# Editing a nanobody against a BlaI family repressor

The target is a BlaI family penicillinase repressor from Desulfitobacterium, possibly a single domain of it: MANKKVGLSDSEWKILKVLWEHYPLSCRQIENQLKEDTGWTRHDIFSFLKRMEVKGAVHRKEASPHHLYYPILDYQEAVADETRSFLKKLWDGNLGLMVSSMVREEKLGEKEIDELMKSLQEAKKGLGGELK

The binder, a 116-residue nanobody, starts as: QVQLQESGGGLVQAGGSLRLSCVASGRISDDDLHVWFRQAPGKERKFVAAIYRGDPSYAESVKGRFTISRDNAKNTVHLQMNSLKPEDTAVYYCHSRFRRSFPGYWGKGTQVTVSS

The two are predicted to dock like this:
Amino acid sequence: MANKKVGLSDSEWKILKVLWEHYPLSCRQIENQLKEDTGWTRHDIFSFLKRMEVKGAVHRKEASPHHLYYPILDYQEAVADETRSFLKKLWDGNLGLMVSSMVREEKLGEKEIDELMKSLQEAKKGLGGELK
Amino acid sequence: QVQLQESGGGLVQAGGSLRLSCVASGRISDDDLHVWFRQAPGKERKFVAAIYRGDPSYAESVKGRFTISRDNAKNTVHLQMNSLKPEDTAVYYCHSRFRRSFPGYWGKGTQVTVSS
Repeated sequence: MANKKVGLSDSEWKILKVLWEHYPLSCRQIENQLKEDTGWTRHDIFSFLKRMEVKGAVHRKEASPHHLYYPILDYQEAVADETRSFLKKLWDGNLGLMVSSMVREEKLGEKEIDELMKSLQEAKKGLGGELK
Repeated sequence: QVQLQESGGGLVQAGGSLRLSCVASGRISDDDLHVWFRQAPGKERKFVAAIYRGDPSYAESVKGRFTISRDNAKNTVHLQMNSLKPEDTAVYYCHSRFRRSFPGYWGKGTQVTVSS
């Protein structure tokens, strides 16, 4: 099995979310999309993009007047990898333990537990969590 | 839900050419991002080429040798591979990403083997 991808940083997640919605974008266009939320400079964005390119998360197309960036990492793969990494890191891959702990620690009410049970029943029917 | 199927792989001598096709079960549009990846034995999957609104882009290792194109009438994306080298040996995967669509779609892959 190929080594699973190293997790994305919070910064890289924000940039990928912008790219998944608005590809392709230049570095300046990414900065403009994130200015209100982050205050990051163009230099910050450029640094993040370089690391993401090395990781294979984005592709930089050389273009004039500005290079353009495409999201290469698939959204569902990124979500699945992040979820799996979290589960492995904190729960040693034991989903049942994680859910049990959350029910107990978060003091979920009966309504919330019923909703969770319903979701699990639908997932069981649908295999892999796809619902219609 | 869109299904993708690659074809056109095979065995070819170095210097030869192959044309890969990726047929989509649903209609594709100019606003979709179509990507070819490849995975050599024991290696990570790597970007090869992408096309968006008729604008192609390529990994440096294939520039000038490979051409990506799209035929909307046939719901097909092509990868023309010329001047093939043994290093191009890999399983080639078609991937289509629809804006804000979840999930993106992958084909099952087609083997390309380049002998010296």

The target site offers aromatic and aliphatic surface at Trp20, Tyr23, His59, Tyr70 and Ile72, acidic groups at Glu21, Asp74 and Glu77, and a positive charge at Lys61. Numbering runs sequentially along each chain, not by an antibody scheme.

All structures and effects on binding here are computed by a prediction model, not measured. Each step edits the template, meaning the best binder so far, and is compared with it.

## Step 1: Phenylalanine in place of Leu33, glycine in place of Phe102

The predicted effect is positive, and both edits enter the template. In CDR1, Phe33 lies against target Tyr23 and Tyr70 as leucine did, and a ring may suit those aromatic neighbours better. In CDR3, Gly102 gives up a contact with target Tyr75, while nearby binder Arg100 gains hydrogen bonds to the target backbone at Glu21 and Tyr23. Neither edit can be credited alone.

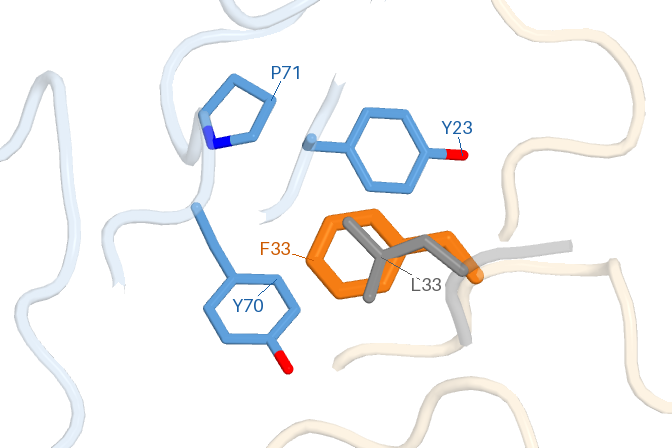
Phenylalanine (new, orange) in place of Leu33 (old, gray), with target Tyr23, Tyr70 and Pro71 in blue. Only one of the repeated predictions is pictured each time, with dashes for its possible hydrogen bonds; some don't hold up in repeat predictions, and the text doesn't count them.

## Step 2: Valine in place of Phe33, asparagine in place of Arg100

This pair scores far below the template. It removes both the ring facing the target tyrosines and the long CDR3 side chain reaching target Glu21 and Tyr23. The binder cannot be placed reliably, so its new contacts are unknown.

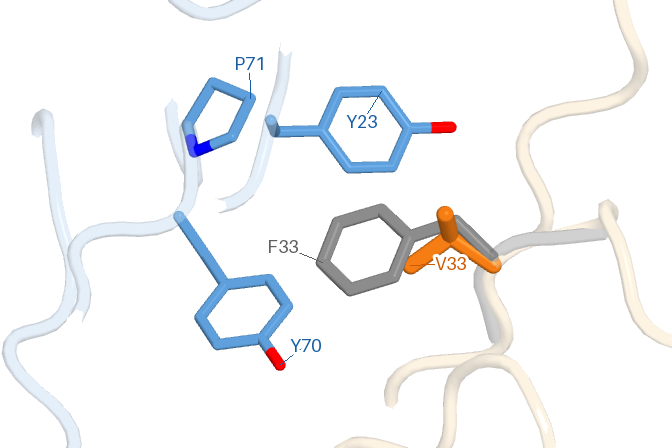
Valine in place of Phe33, overlaid on the template's pose near target Tyr23 and Tyr70.

## Step 3: Threonine in place of Ser57, asparagine in place of Arg97

These edits are expected to hurt badly. In the template, CDR2's Ser57 hydrogen-bonds to target His59, while CDR3's Arg97 only grazes the target. No dependable complex emerges, and the old contacts do not explain so large a drop.

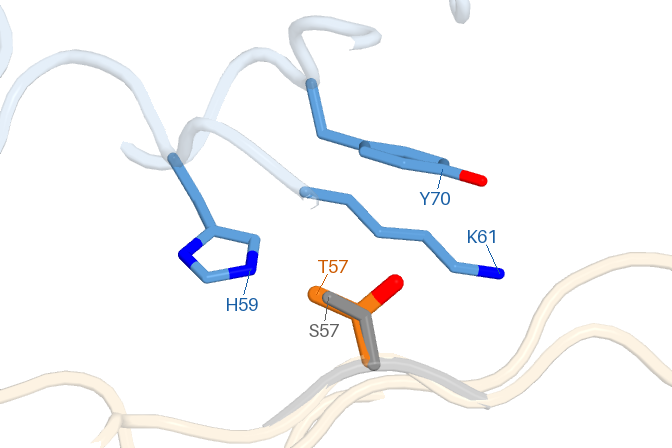
Threonine in place of Ser57, overlaid on the template's pose near target His59, Lys61 and Tyr70.

## Step 4: Valine in place of Phe33

Alone, valine is predicted to weaken binding greatly, enough to account for step 2. The binder's placement is again uncertain. Short and branched near the backbone, valine probably cannot cover target Tyr23 and Tyr70 as leucine and phenylalanine do.

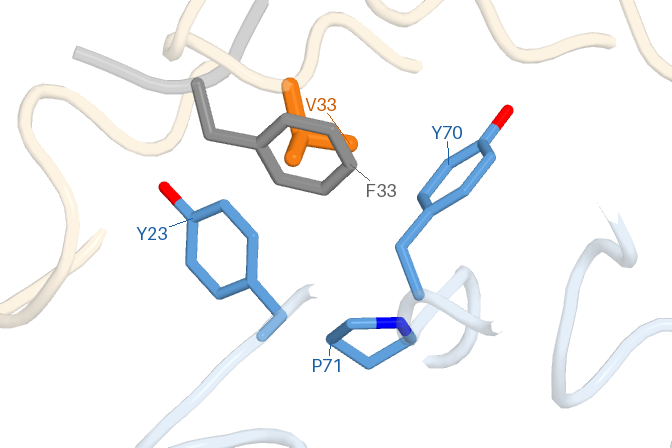
Valine in place of Phe33, with target Tyr23, Tyr70 and Pro71.

## Step 5: Glycine in place of Arg100

The predicted effect is strongly negative, and no reliable arrangement emerges. Glycine has no side chain to reproduce arginine's packing and hydrogen bonding at target Glu21 and Tyr23, which may anchor CDR3 in this template.

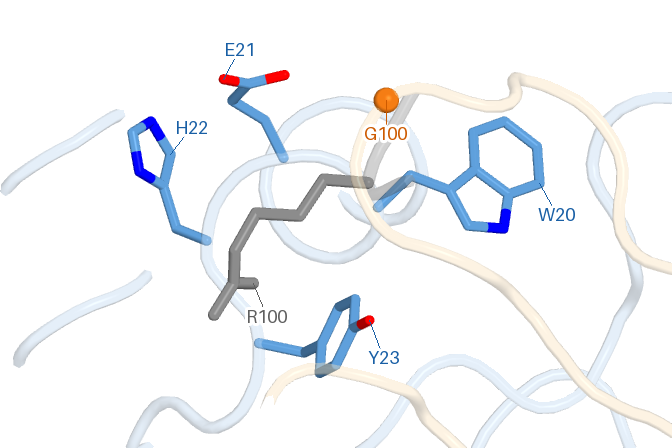
Glycine in place of Arg100, overlaid on the template's pose near target Glu21 and Tyr23.

## Step 6: Tyrosine in place of Phe33, proline in place of Arg97

The variant scores far below the template, with no trustworthy geometry. Tyrosine brings a hydroxyl into the packing against target Tyr23 and Tyr70, and proline constrains the backbone where arginine made only glancing contact. Either could be responsible.

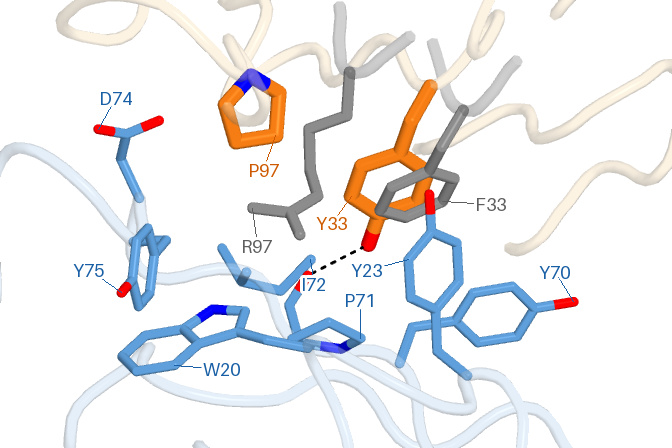
Tyrosine in place of Phe33 and proline in place of Arg97, with target Trp20, Tyr23, Tyr70 and Asp74.

## Step 7: Leucine in place of Phe33, serine in place of Asp55

Together these are expected to hurt. Leu33 still meets the target tyrosines, but Ser55 offers target Lys61 only a hydrogen bond where aspartate formed a salt bridge. Binder Arg100 also loses its bond to the target's Glu21 backbone. The cost cannot be assigned to one edit.

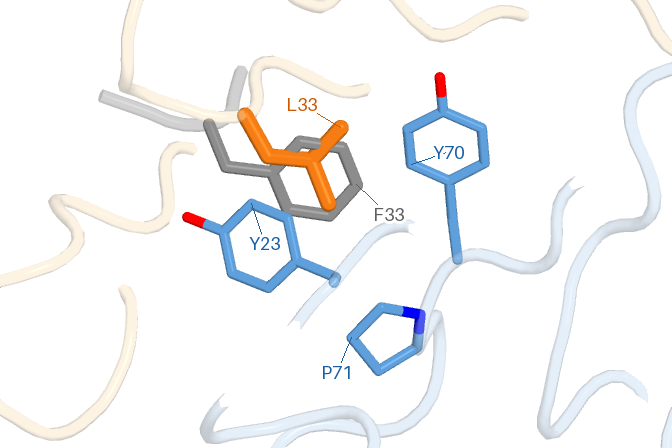
Leucine in place of Phe33, with target Tyr23, Tyr70 and Pro71.

## Step 8: Leucine in place of Phe33, glycine in place of Arg100

This combination scores about level with the template, which stays. Leu33 adds contact with target Pro71 and a backbone hydrogen bond to target Tyr23. Gly100 bonds backbone to backbone with target Trp20, and binder Arg99 takes over at target Glu21. Compare step 5: leucine apparently permits a rearrangement that compensates for the missing arginine.

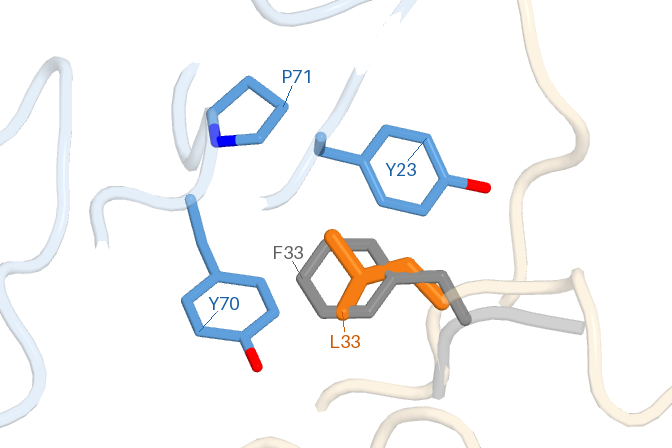
Leucine in place of Phe33, beside target Tyr23, Tyr70 and Pro71.

## Step 9: Leucine in place of Pro103

The predicted effect is negative. Proline rests against target Gln76, whereas leucine hardly reaches it, and the salt bridge from binder Arg45 to target Glu77 disappears. Proline's rigidity may help position this end of CDR3.

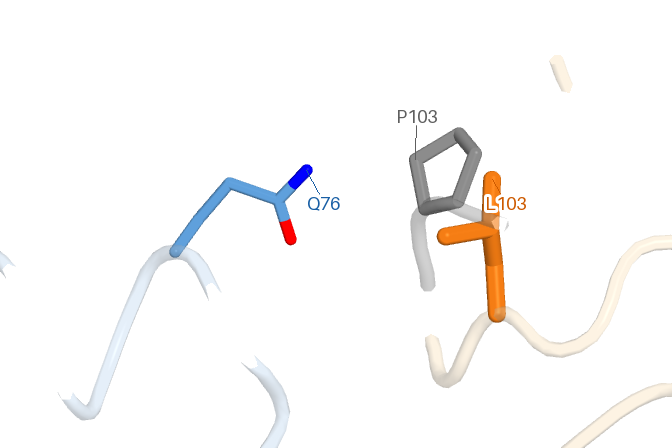
Leucine in place of Pro103, with target Gln76.

## Step 10: Glycine in place of Tyr52, glutamate in place of Ser57

These CDR2 edits are predicted to weaken binding sharply, leaving no credible complex. Glycine deletes a ring that covered target Tyr23, Pro24 and Tyr70, and glutamate may bury a charge near target His59. Their effects cannot be separated.

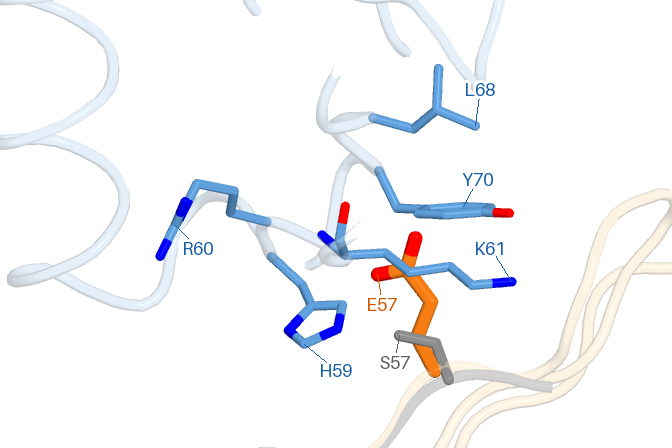
Glutamate in place of Ser57, overlaid on the template's pose near target His59, Lys61 and Tyr70.

## Step 11: Leucine in place of Ser57

This variant scores above the template and replaces it. Leucine trades serine's hydrogen bond to target His59 for packing across target His59, Lys61 and Tyr70. Two rings and lysine's hydrocarbon stem plausibly suit a nonpolar partner. Elsewhere, binder Arg97 gains hydrogen bonds to the target backbone at Pro71 and Ile72, while binder Asp55 loses its salt bridge, which therefore seems dispensable here.

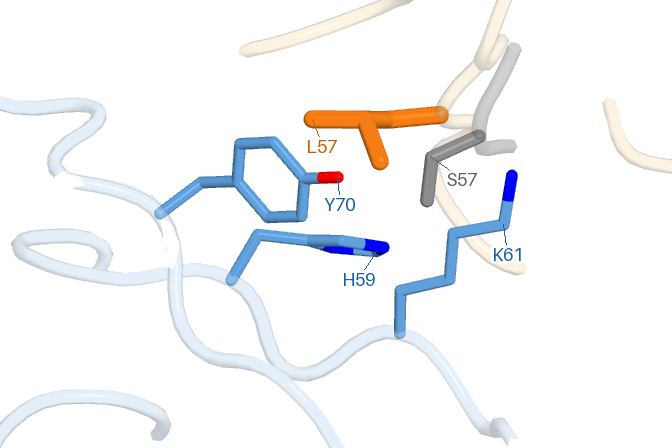
Leucine in place of Ser57, with target His59, Lys61 and Tyr70.

## Step 12: Serine in place of Asp31, tyrosine in place of Ser101

The predicted effect is roughly neutral, and neither edit is kept. Position 31 has no lasting target contact either way. Tyr101 exchanges a hydrogen bond to target Glu21 for one to the target's Lys17 backbone, and lies against target Trp20, Glu21 and Tyr75. Broader contact does not guarantee a better prediction.

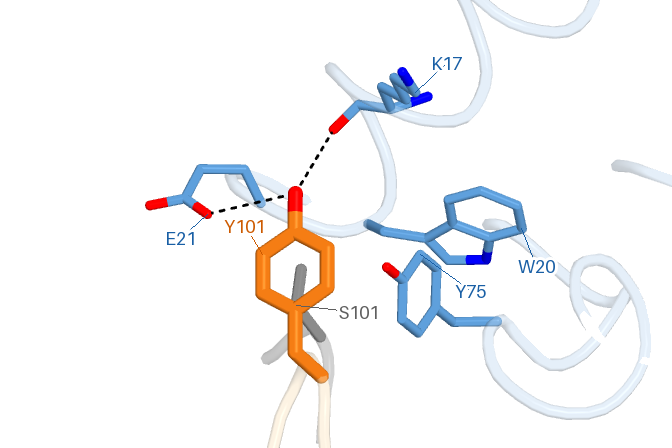
Tyrosine in place of Ser101, with target Lys17, Trp20, Glu21 and Tyr75.

## Step 13: Glycine in place of Arg100

On the Leu57 template, this edit is again expected to hurt, though less severely than in step 5. Arginine's contacts with target Glu21 and Tyr23 vanish, as does binder Ser101's hydrogen bond to that glutamate. With Phe33 present, the binder seems to rely on Arg100.

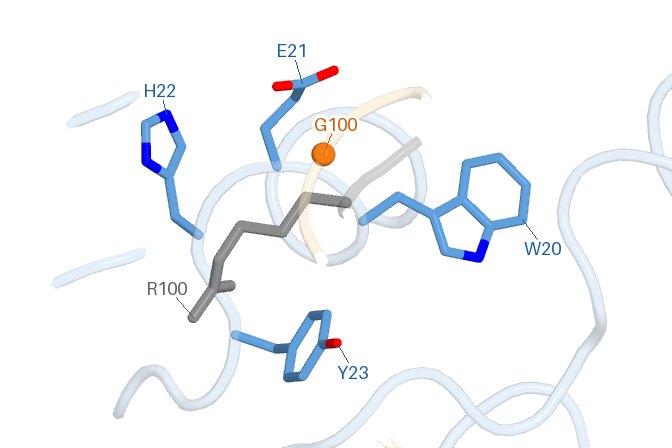
Glycine in place of Arg100, with target Trp20, Glu21, His22 and Tyr23.

## Step 14: Histidine in place of Tyr52, aspartate in place of Pro56

The pair is predicted to strengthen binding and joins the template. His52 releases target Pro24 but stays against both target tyrosines and hydrogen-bonds to Tyr70, as binder Asp55 now does too. Asp56 keeps the backbone hydrogen bond to target Lys61 and adds a salt bridge. Better polar pairing may explain the gain, though neither edit is tested alone.

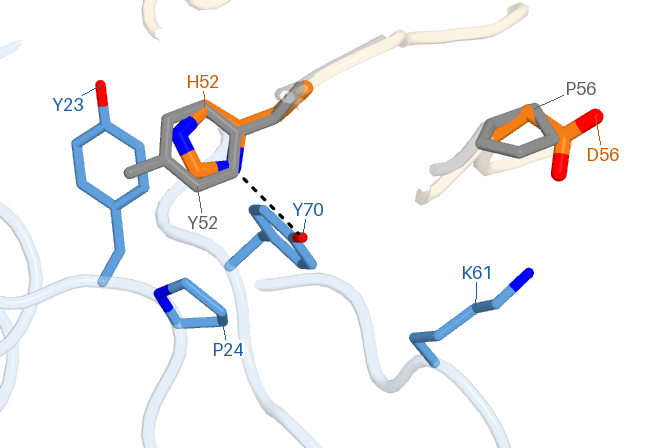
Histidine in place of Tyr52 and aspartate in place of Pro56, with target Tyr23, Pro24, Lys61 and Tyr70.

## Step 15: Threonine in place of Asp56

Predicted binding hardly changes, and Asp56 stays. Threonine loses the salt bridge to target Lys61 but preserves the backbone hydrogen bond, suggesting that the charge contributes little.

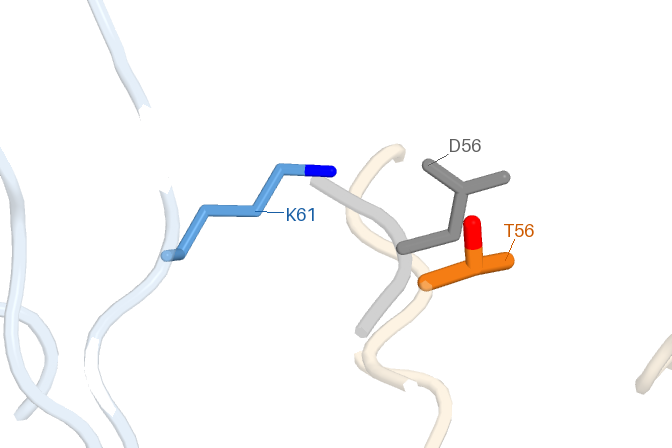
Threonine in place of Asp56, with target Lys61.

## Step 16: Leucine in place of Phe33, leucine in place of Arg97

The result scores below the template. Leu33 still covers the target tyrosines, but nonpolar Leu97 cannot reproduce arginine's salt bridge to target Asp74 or its bonds to the target backbone. Binder Arg100 also loses its contacts. Lost polar pairing is a plausible cause, although either edit may contribute.

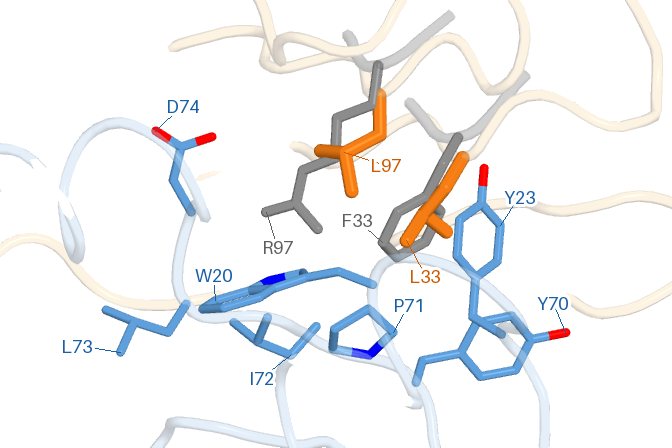
Leucine in place of both Phe33 and Arg97, with target Trp20, Tyr23, Tyr70 and Asp74.

## Step 17: Histidine in place of Arg97

Histidine is expected neither to help nor to hurt appreciably, so Arg97 remains. It gives up the bonds to the target backbone but rests against target Trp20 and hydrogen-bonds to target Asp74, which may compensate.

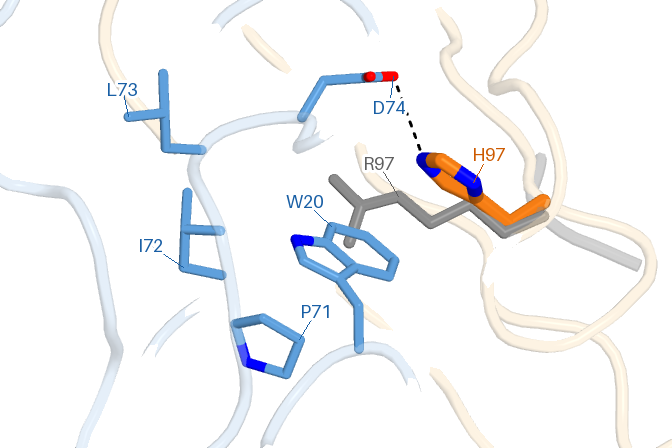
Histidine in place of Arg97, with target Trp20, Pro71, Ile72 and Asp74.

## What this target wants from a binder

The best design comes from step 14 and scores far above the start. It carries Phe33, His52, Asp56, Leu57 and Gly102: QVQLQESGGGLVQAGGSLRLSCVASGRISDDDFHVWFRQAPGKERKFVAAIHRGDDLYAESVKGRFTISRDNAKNTVHLQMNSLKPEDTAVYYCHSRFRRSGPGYWGKGTQVTVSS

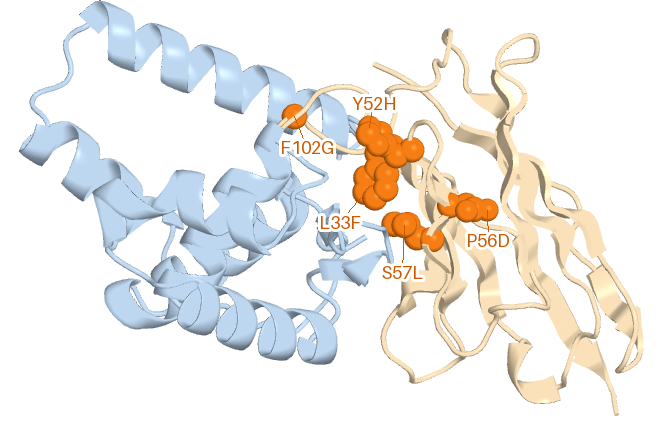
The final complex, with the target pale blue, the binder pale orange and changed side chains as orange spheres.

The predictions favor covering target Tyr23 and Tyr70 with a sizeable nonpolar side chain at binder position 33, phenylalanine or in some settings leucine, and a ring at 52. They favor leucine at 57 against target His59, Lys61 and Tyr70. Binder position 56 bonds through its backbone and appears not to need a charge.

In CDR3, they favor arginine or histidine at 97 to pair with target Asp74, proline at 103, and arginine at 100 whenever Phe33 is present. The untested framework contacts complete the modelled interface: binder Phe37 and Phe47 against target Ile72, and binder Arg45 paired with target Glu77.

The single edits to avoid are valine at 33, leucine at 103 and, alongside Phe33, glycine at 100. Glycine at 52, glutamate at 57 and proline or asparagine at 97 are suspect, but each appears only in a poorly scoring pair, so its own cost is unknown.